# Mutating a nanobody against 7,8-dihydroneopterin aldolase

The target was 7,8-dihydroneopterin aldolase from a Chloroflexota bacterium: MTHAALSVQSIAMTDKIILRGAQFHGKHGVSPEERVVGGRIIVDVTIEYDLARAGASDDLADTISYSDVFKTVRHLVEDTESLLLETLAYKISDALFEKFPIAAATVYVRKQPPPIRGVVESAGVEIHRVRETP

The starting nanobody, numbered sequentially along its chain, was: QVQLVESGGGLVQAGGSLRLSCAASGFTVITHNMYWYRQAPGKEREWVAAIKRGTDKTRYADSVKGRFTISRDNAKNTVYLQMNSLKPEDTAVYYCNVLIRDESGIQYDYWGQGTQVTVSA

The two are predicted to dock like this:
Amino acid sequence: MTHAALSVQSIAMTDKIILRGAQFHGKHGVSPEERVVGGRIIVDVTIEYDLARAGASDDLADTISYSDVFKTVRHLVEDTESLLLETLAYKISDALFEKFPIAAATVYVRKQPPPIRGVVESAGVEIHRVRETP
Amino acid sequence: QVQLVESGGGLVQAGGSLRLSCAASGFTVITHNMYWYRQAPGKEREWVAAIKRGTDKTRYADSVKGRFTISRDNAKNTVYLQMNSLKPEDTAVYYCNVLIRDESGIQYDYWGQGTQVTVSA
Repeated sequence: MTHAALSVQSIAMTDKIILRGAQFHGKHGVSPEERVVGGRIIVDVTIEYDLARAGASDDLADTISYSDVFKTVRHLVEDTESLLLETLAYKISDALFEKFPIAAATVYVRKQPPPIRGVVESAGVEIHRVRETP
Repeated sequence: QVQLVESGGGLVQAGGSLRLSCAASGFTVITHNMYWYRQAPGKEREWVAAIKRGTDKTRYADSVKGRFTISRDNAKNTVYLQMNSLKPEDTAVYYCNVLIRDESGIQYDYWGQGTQVTVSA
């Protein structure tokens, strides 16, 4: 099935590059203690990006390296601070849009364990952003 | 700085031929993978052909294999798409494309303005 032929599905699914379960120690939270001590932050990134070129060339120059995505995420989690995970998620997505010619990004940031009294595996935020058309 | 300018489009009857040109500036076509894409009315942009940096190795979408040929002229810093045995379904705007990574690791996706190809029955 091709998305361009008359006899095939014309609705194309956007190709994706996925980074799941990237774990860091980061200083993000509303409490001063949380920002001093830090905690475990886990990030998932899904990038919507056309993969046909890399598929055709088999060349690293034509893809977005998930290692480069990981390093971008690491920098923002480890080397910056925020009060809110929403802020961190937006900073991550902003950096991805700045560095890479991507169509969209989904960023899921969570604390594991969260600073919540009770039995909760994780708590976090997920944002979805698309590149603004001029 | 980086610029891609397509030319050579036009109206042609089915079975005819056209040669598209993509004049590049701001980088050297031999050092980058170069691509042709096309976009038909109401459809998403689709990859058509590729020529690999440093070589003459080429790849094509199934819909154009055997009819289209991508090539480059390094002296003119230009990439070509020879289109033979044209069909009405080849009607589209054709785009030249390159992905360039700068020294700081920022990736840029450059596109030309496109050139219209219309194939009449």

All structures and binding outcomes here were computed rather than measured.

## CDR1, CDR2 and the target's aspartates

The first variant was N33->Y in the binder's CDR1, where the asparagine hydrogen-bonded to target D59 and D62 and rested against D62. With this mutation, the binder was predicted to rank far below the starting design. No reliable bound structure emerged. A bulky ring probably could not stand in for a small amide between two carboxylates.

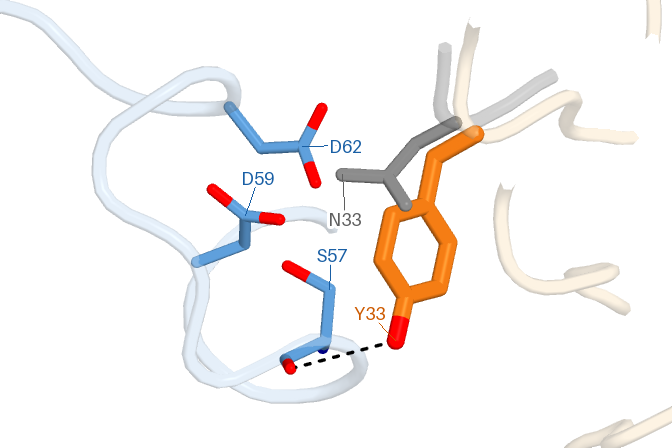
N33->Y near target S57, D59 and D62, with the old side chain gray, the new one orange and target residues blue. The close-ups each come from a single predicted structure, whose polar contacts are dashed; the text counts only contacts that most of the models share.

In CDR2, R53->I replaced a binder arginine that formed a salt bridge with target D59. Introducing it left predicted affinity about the same. Isoleucine only grazed D59, which suggested that the bridge added little. The starting sequence remained the working design.

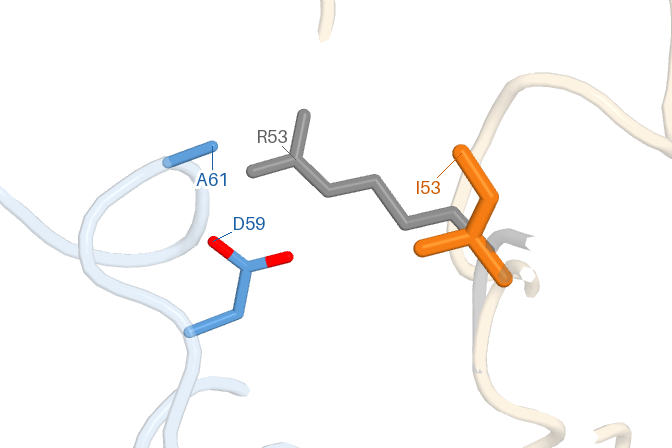
R53->I beside target D59 and A61.

## The CDR3 face

L99->I altered a CDR3 leucine that lay against target D62. The calculations placed this variant above the working design, and it was carried forward. Isoleucine kept that contact and also reached target R53, while binder Q107 lost touch with target F100. Branching closer to the backbone may have fitted the same bulk more snugly against the target.

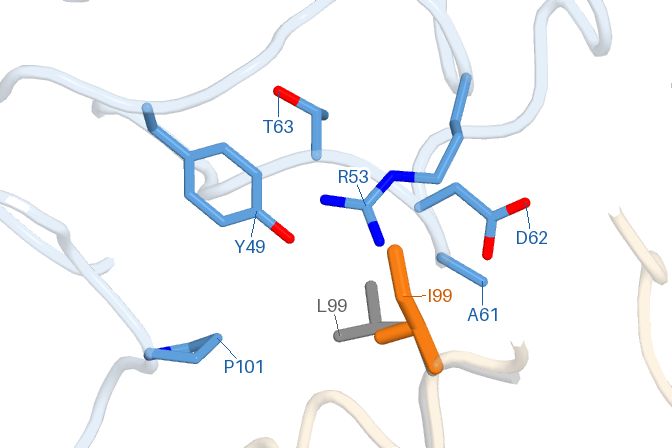
L99->I among target Y49, R53, A61, D62, T63 and P101.

D109->K reversed the charge of a CDR3 aspartate that paired with target R53 and packed against target P101. The resulting binder was expected to rank far below the working design. Its placement on the target was uncertain. Losing the salt bridge, and setting a positive charge beside an arginine, was a plausible cause.

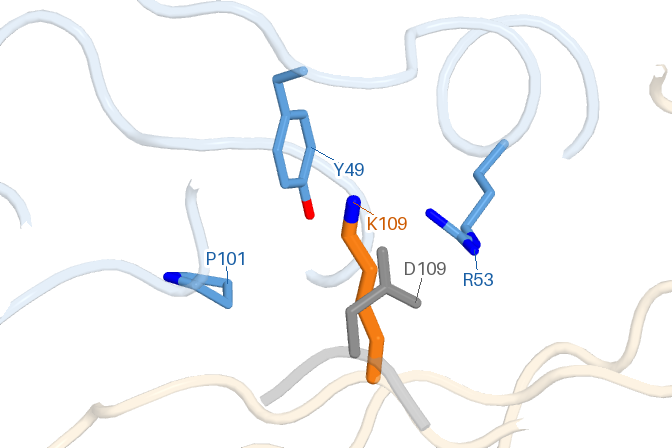
D109->K with target Y49, R53 and P101.

Next came Q107->F. This CDR3 glutamine hydrogen-bonded to the backbone of target T63, made a backbone-to-backbone bond with target K99 and touched target P101. The mutation decreased predicted affinity. The ring packed against target T63, I64 and P101, and binder R101 gained contacts with target L60 and A61, but both of the glutamine's hydrogen bonds were gone. The added contacts apparently did not make up for them.

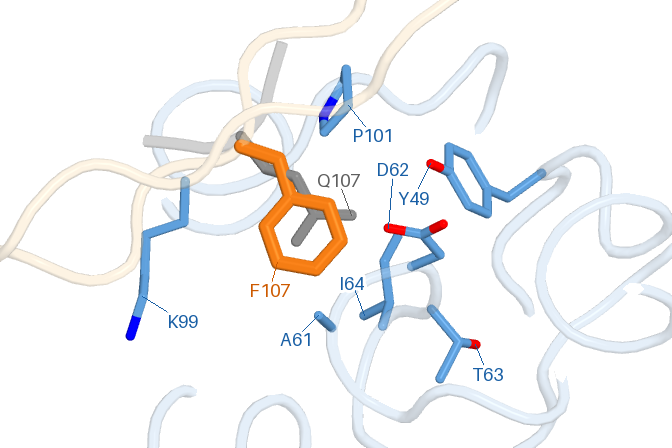
Q107->F surrounded by target Y49, A61, D62, T63, I64, K99 and P101.

## Around target D62 and R53

N33->L returned to the binder asparagine that bonded to target D59 and D62. Modelling put this variant far below the working design, and gave it no dependable pose. Leucine is much nearer to asparagine in size than tyrosine is, but its side chain cannot form hydrogen bonds, so polarity seemed to matter here.

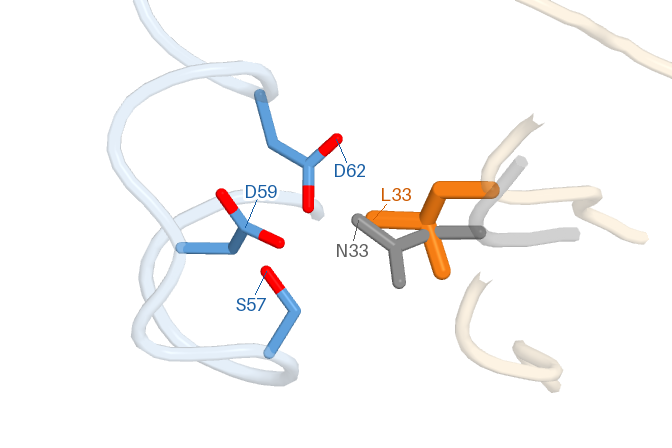
N33->L near target S57, D59 and D62.

At the base of CDR3, N97->T changed a binder asparagine that hydrogen-bonded to target R53. With threonine, the binder likely ranked above the working design, and the mutation joined L99->I. The bond to R53 survived, binder Q107 regained its contact with target F100, and binder D109 added a hydrogen bond to target Y49. Threonine suits β-strands, and may have settled the loop while still offering the arginine an oxygen.

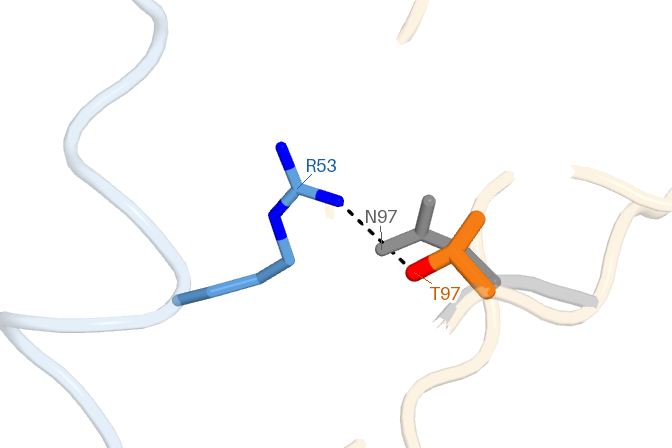
N97->T next to target R53.

## The edges of the interface

R101->L replaced a CDR3 arginine that only brushed target L60, A61 and T63. Introducing leucine lowered the computed affinity, and the new side chain found no consistent partner. So little was lost that the contacts did not explain the drop, though a positive charge may have helped near this acidic surface.

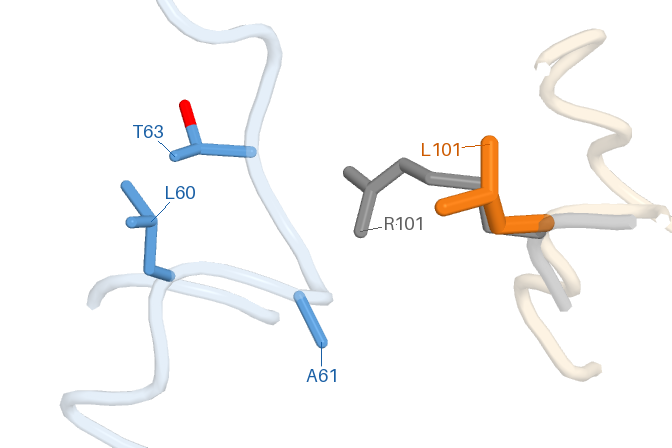
R101->L with target L60, A61 and T63.

R53->Y revisited the binder's CDR2 arginine and its salt bridge to target D59. The prediction placed it below the working design. Tyrosine hardly reached D59, while neighboring binder K52 picked up packing against target S57. Since isoleucine had given up the same bridge at no clear cost, the ring's bulk or shape was a likelier culprit than the missing charge.

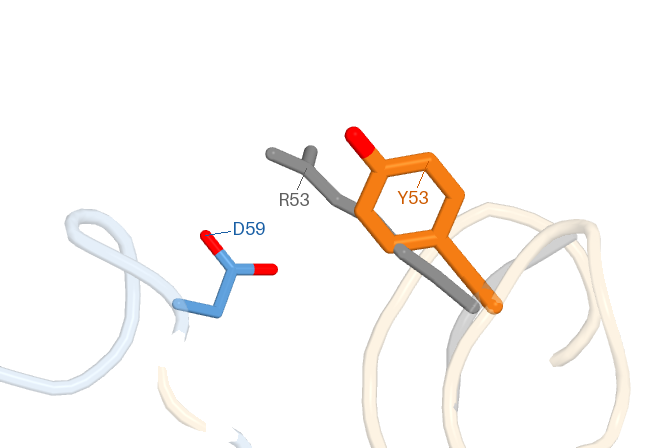
R53->Y near target D59, with the old binder laid onto the new pose.

## CDR1 and target S57

N33->M put a flexible, nonpolar side chain in place of the binder amide that bonded to target D59 and D62. This binder was predicted to rank far below the working design. Methionine lay against target S57 and D62 without hydrogen-bonding to either. Binder Y35 also lost its bonds to target S57 and the target R53 backbone, and binder K52 lost its bond to the S57 backbone. The longer side chain appeared to disturb the surrounding polar network.

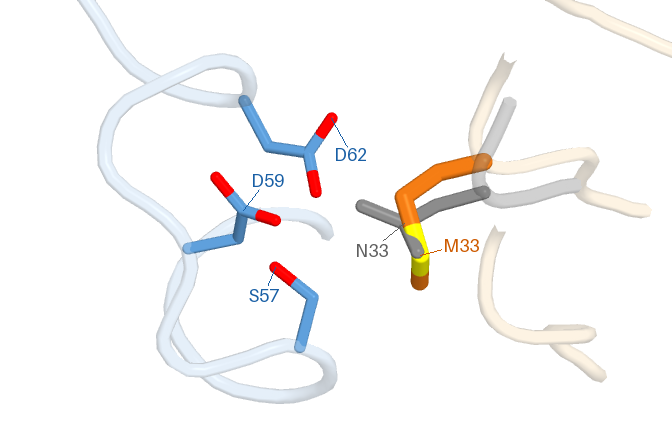
N33->M among target S57, D59 and D62.

## CDR3 along the target's helices and loops

I106->E changed a CDR3 isoleucine that packed against target K99. The mutation reduced predicted affinity. Although a lysine was nearby, the glutamate ended up close to target E98, and binder Q107 lost its contact with target F100. Trading a packing contact for repulsion between like charges probably accounted for the result.

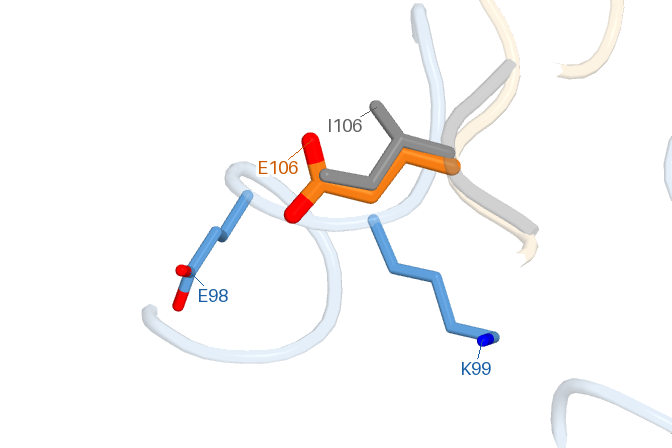
I106->E beside target E98 and K99.

D109->Q removed the charge from the binder aspartate, which by now bonded to target Y49 as well as pairing with target R53 and touching target P101. The calculations put it far below the working design, with no trustworthy bound structure. A neutral amide had fared as poorly as lysine, suggesting that the position needed aspartate's negative charge, and perhaps its short reach too.

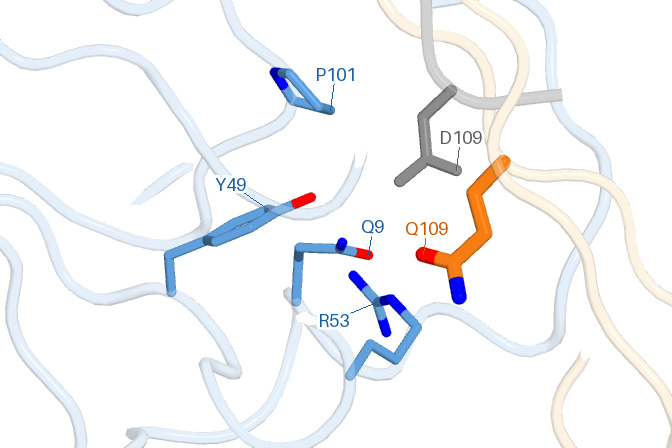
D109->Q with target Q9, Y49, R53 and P101.

I99->W enlarged the binder residue that sat against target R53 and D62. With tryptophan, the binder likely ranked below the working design. The ring spread across target Y49, D62, T63, I64 and P101 and hydrogen-bonded to the target A61 backbone, while binder N33 and Y35 gained packing against target S57. However, position 99 no longer touched target R53, binder Y35 lost its bond to that residue's backbone, and binder Q107 lost both its T63 bond and its P101 contact. Tryptophan seemed to win its contacts by displacing its neighbors.

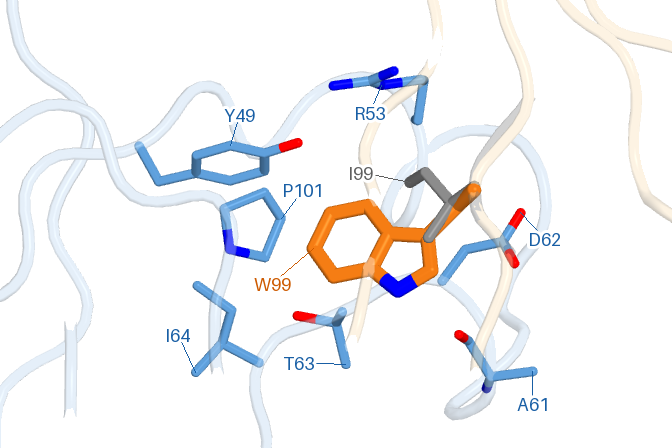
I99->W among target Y49, R53, A61, D62, T63, I64 and P101.

## CDR1 facing target R53 to D62

N33->K offered a positive charge where the binder's asparagine bonded to target D59 and D62. Introducing it sharply decreased predicted affinity. Lysine did form a salt bridge with D62 and a hydrogen bond to target S57, but the binder shifted, and its Y35 and K52 lost the same bonds as with methionine. Taken together, the substitutions here suggested that the site needed a side chain both short and polar.

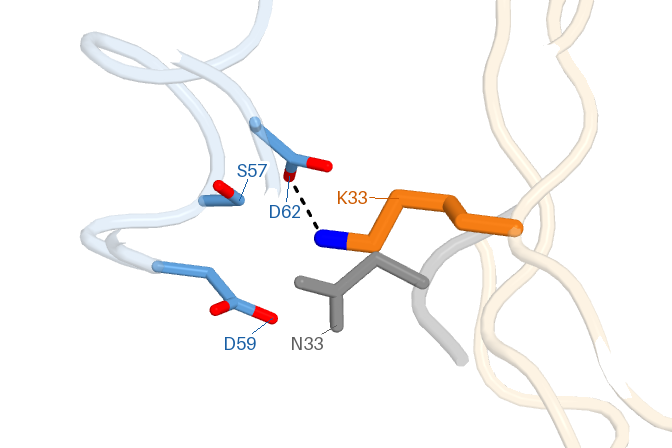
N33->K near target S57, D59 and D62.

Y35->S shrank a well-connected binder tyrosine, which hydrogen-bonded to target S57, D62 and the R53 backbone and packed against R53 and D62. Modelling placed this variant above the working design, and it was kept. Serine retained only the packing against target R53, so the contacts did not explain the gain. One possibility was that the ring had crowded the interface.

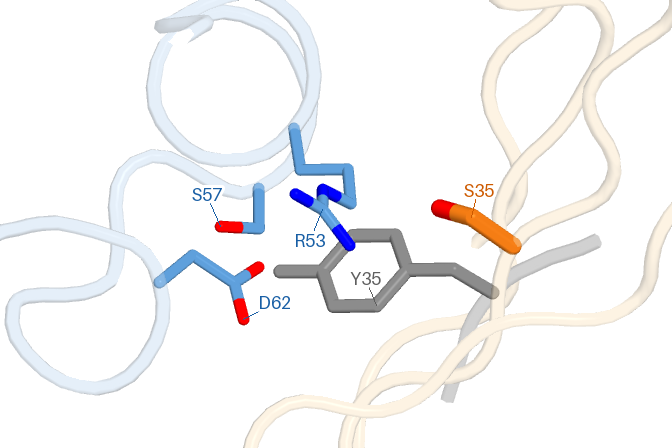
Y35->S with target R53, S57 and D62.

## What this target wants from a binder

The best design carried Y35->S + N97->T + L99->I. It was predicted to rank far above the starting nanobody, with a confidently modelled interface.

Its sequence was: QVQLVESGGGLVQAGGSLRLSCAASGFTVITHNMSWYRQAPGKEREWVAAIKRGTDKTRYADSVKGRFTISRDNAKNTVYLQMNSLKPEDTAVYYCTVIIRDESGIQYDYWGQGTQVTVSA

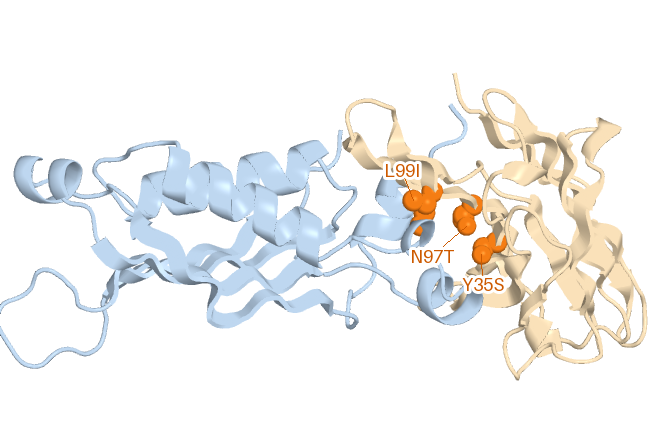
The whole final complex, with the target pale blue, the binder pale orange and the side chains that differ from the start as orange spheres.

The predictions favored a binder built around target R53 and the nearby aspartates. Binder D109 supplied a negative charge for that arginine, and binder N33 a short amide for target D59 and D62. Every replacement tried at either position carried a large predicted cost. Compact side chains did best around the target arginine: serine at binder position 35, threonine at 97 and isoleucine at 99.

Further along CDR3, the predictions preferred glutamine at 107 for its backbone hydrogen bonds, nonpolar isoleucine at 106 and arginine at 101, which paired with target D68 in the final model. Binder position 53 tolerated isoleucine in place of arginine. In the binder's framework, Y37 met target D50 and R53, and W47 covered target A52 and A56, though neither was varied.

The predictions argued against longer or nonpolar side chains at binder position 33, removing the acid at 109, adding one near target E98, and placing aromatic rings at 53, 99 or 107, even where a ring touched more of the target.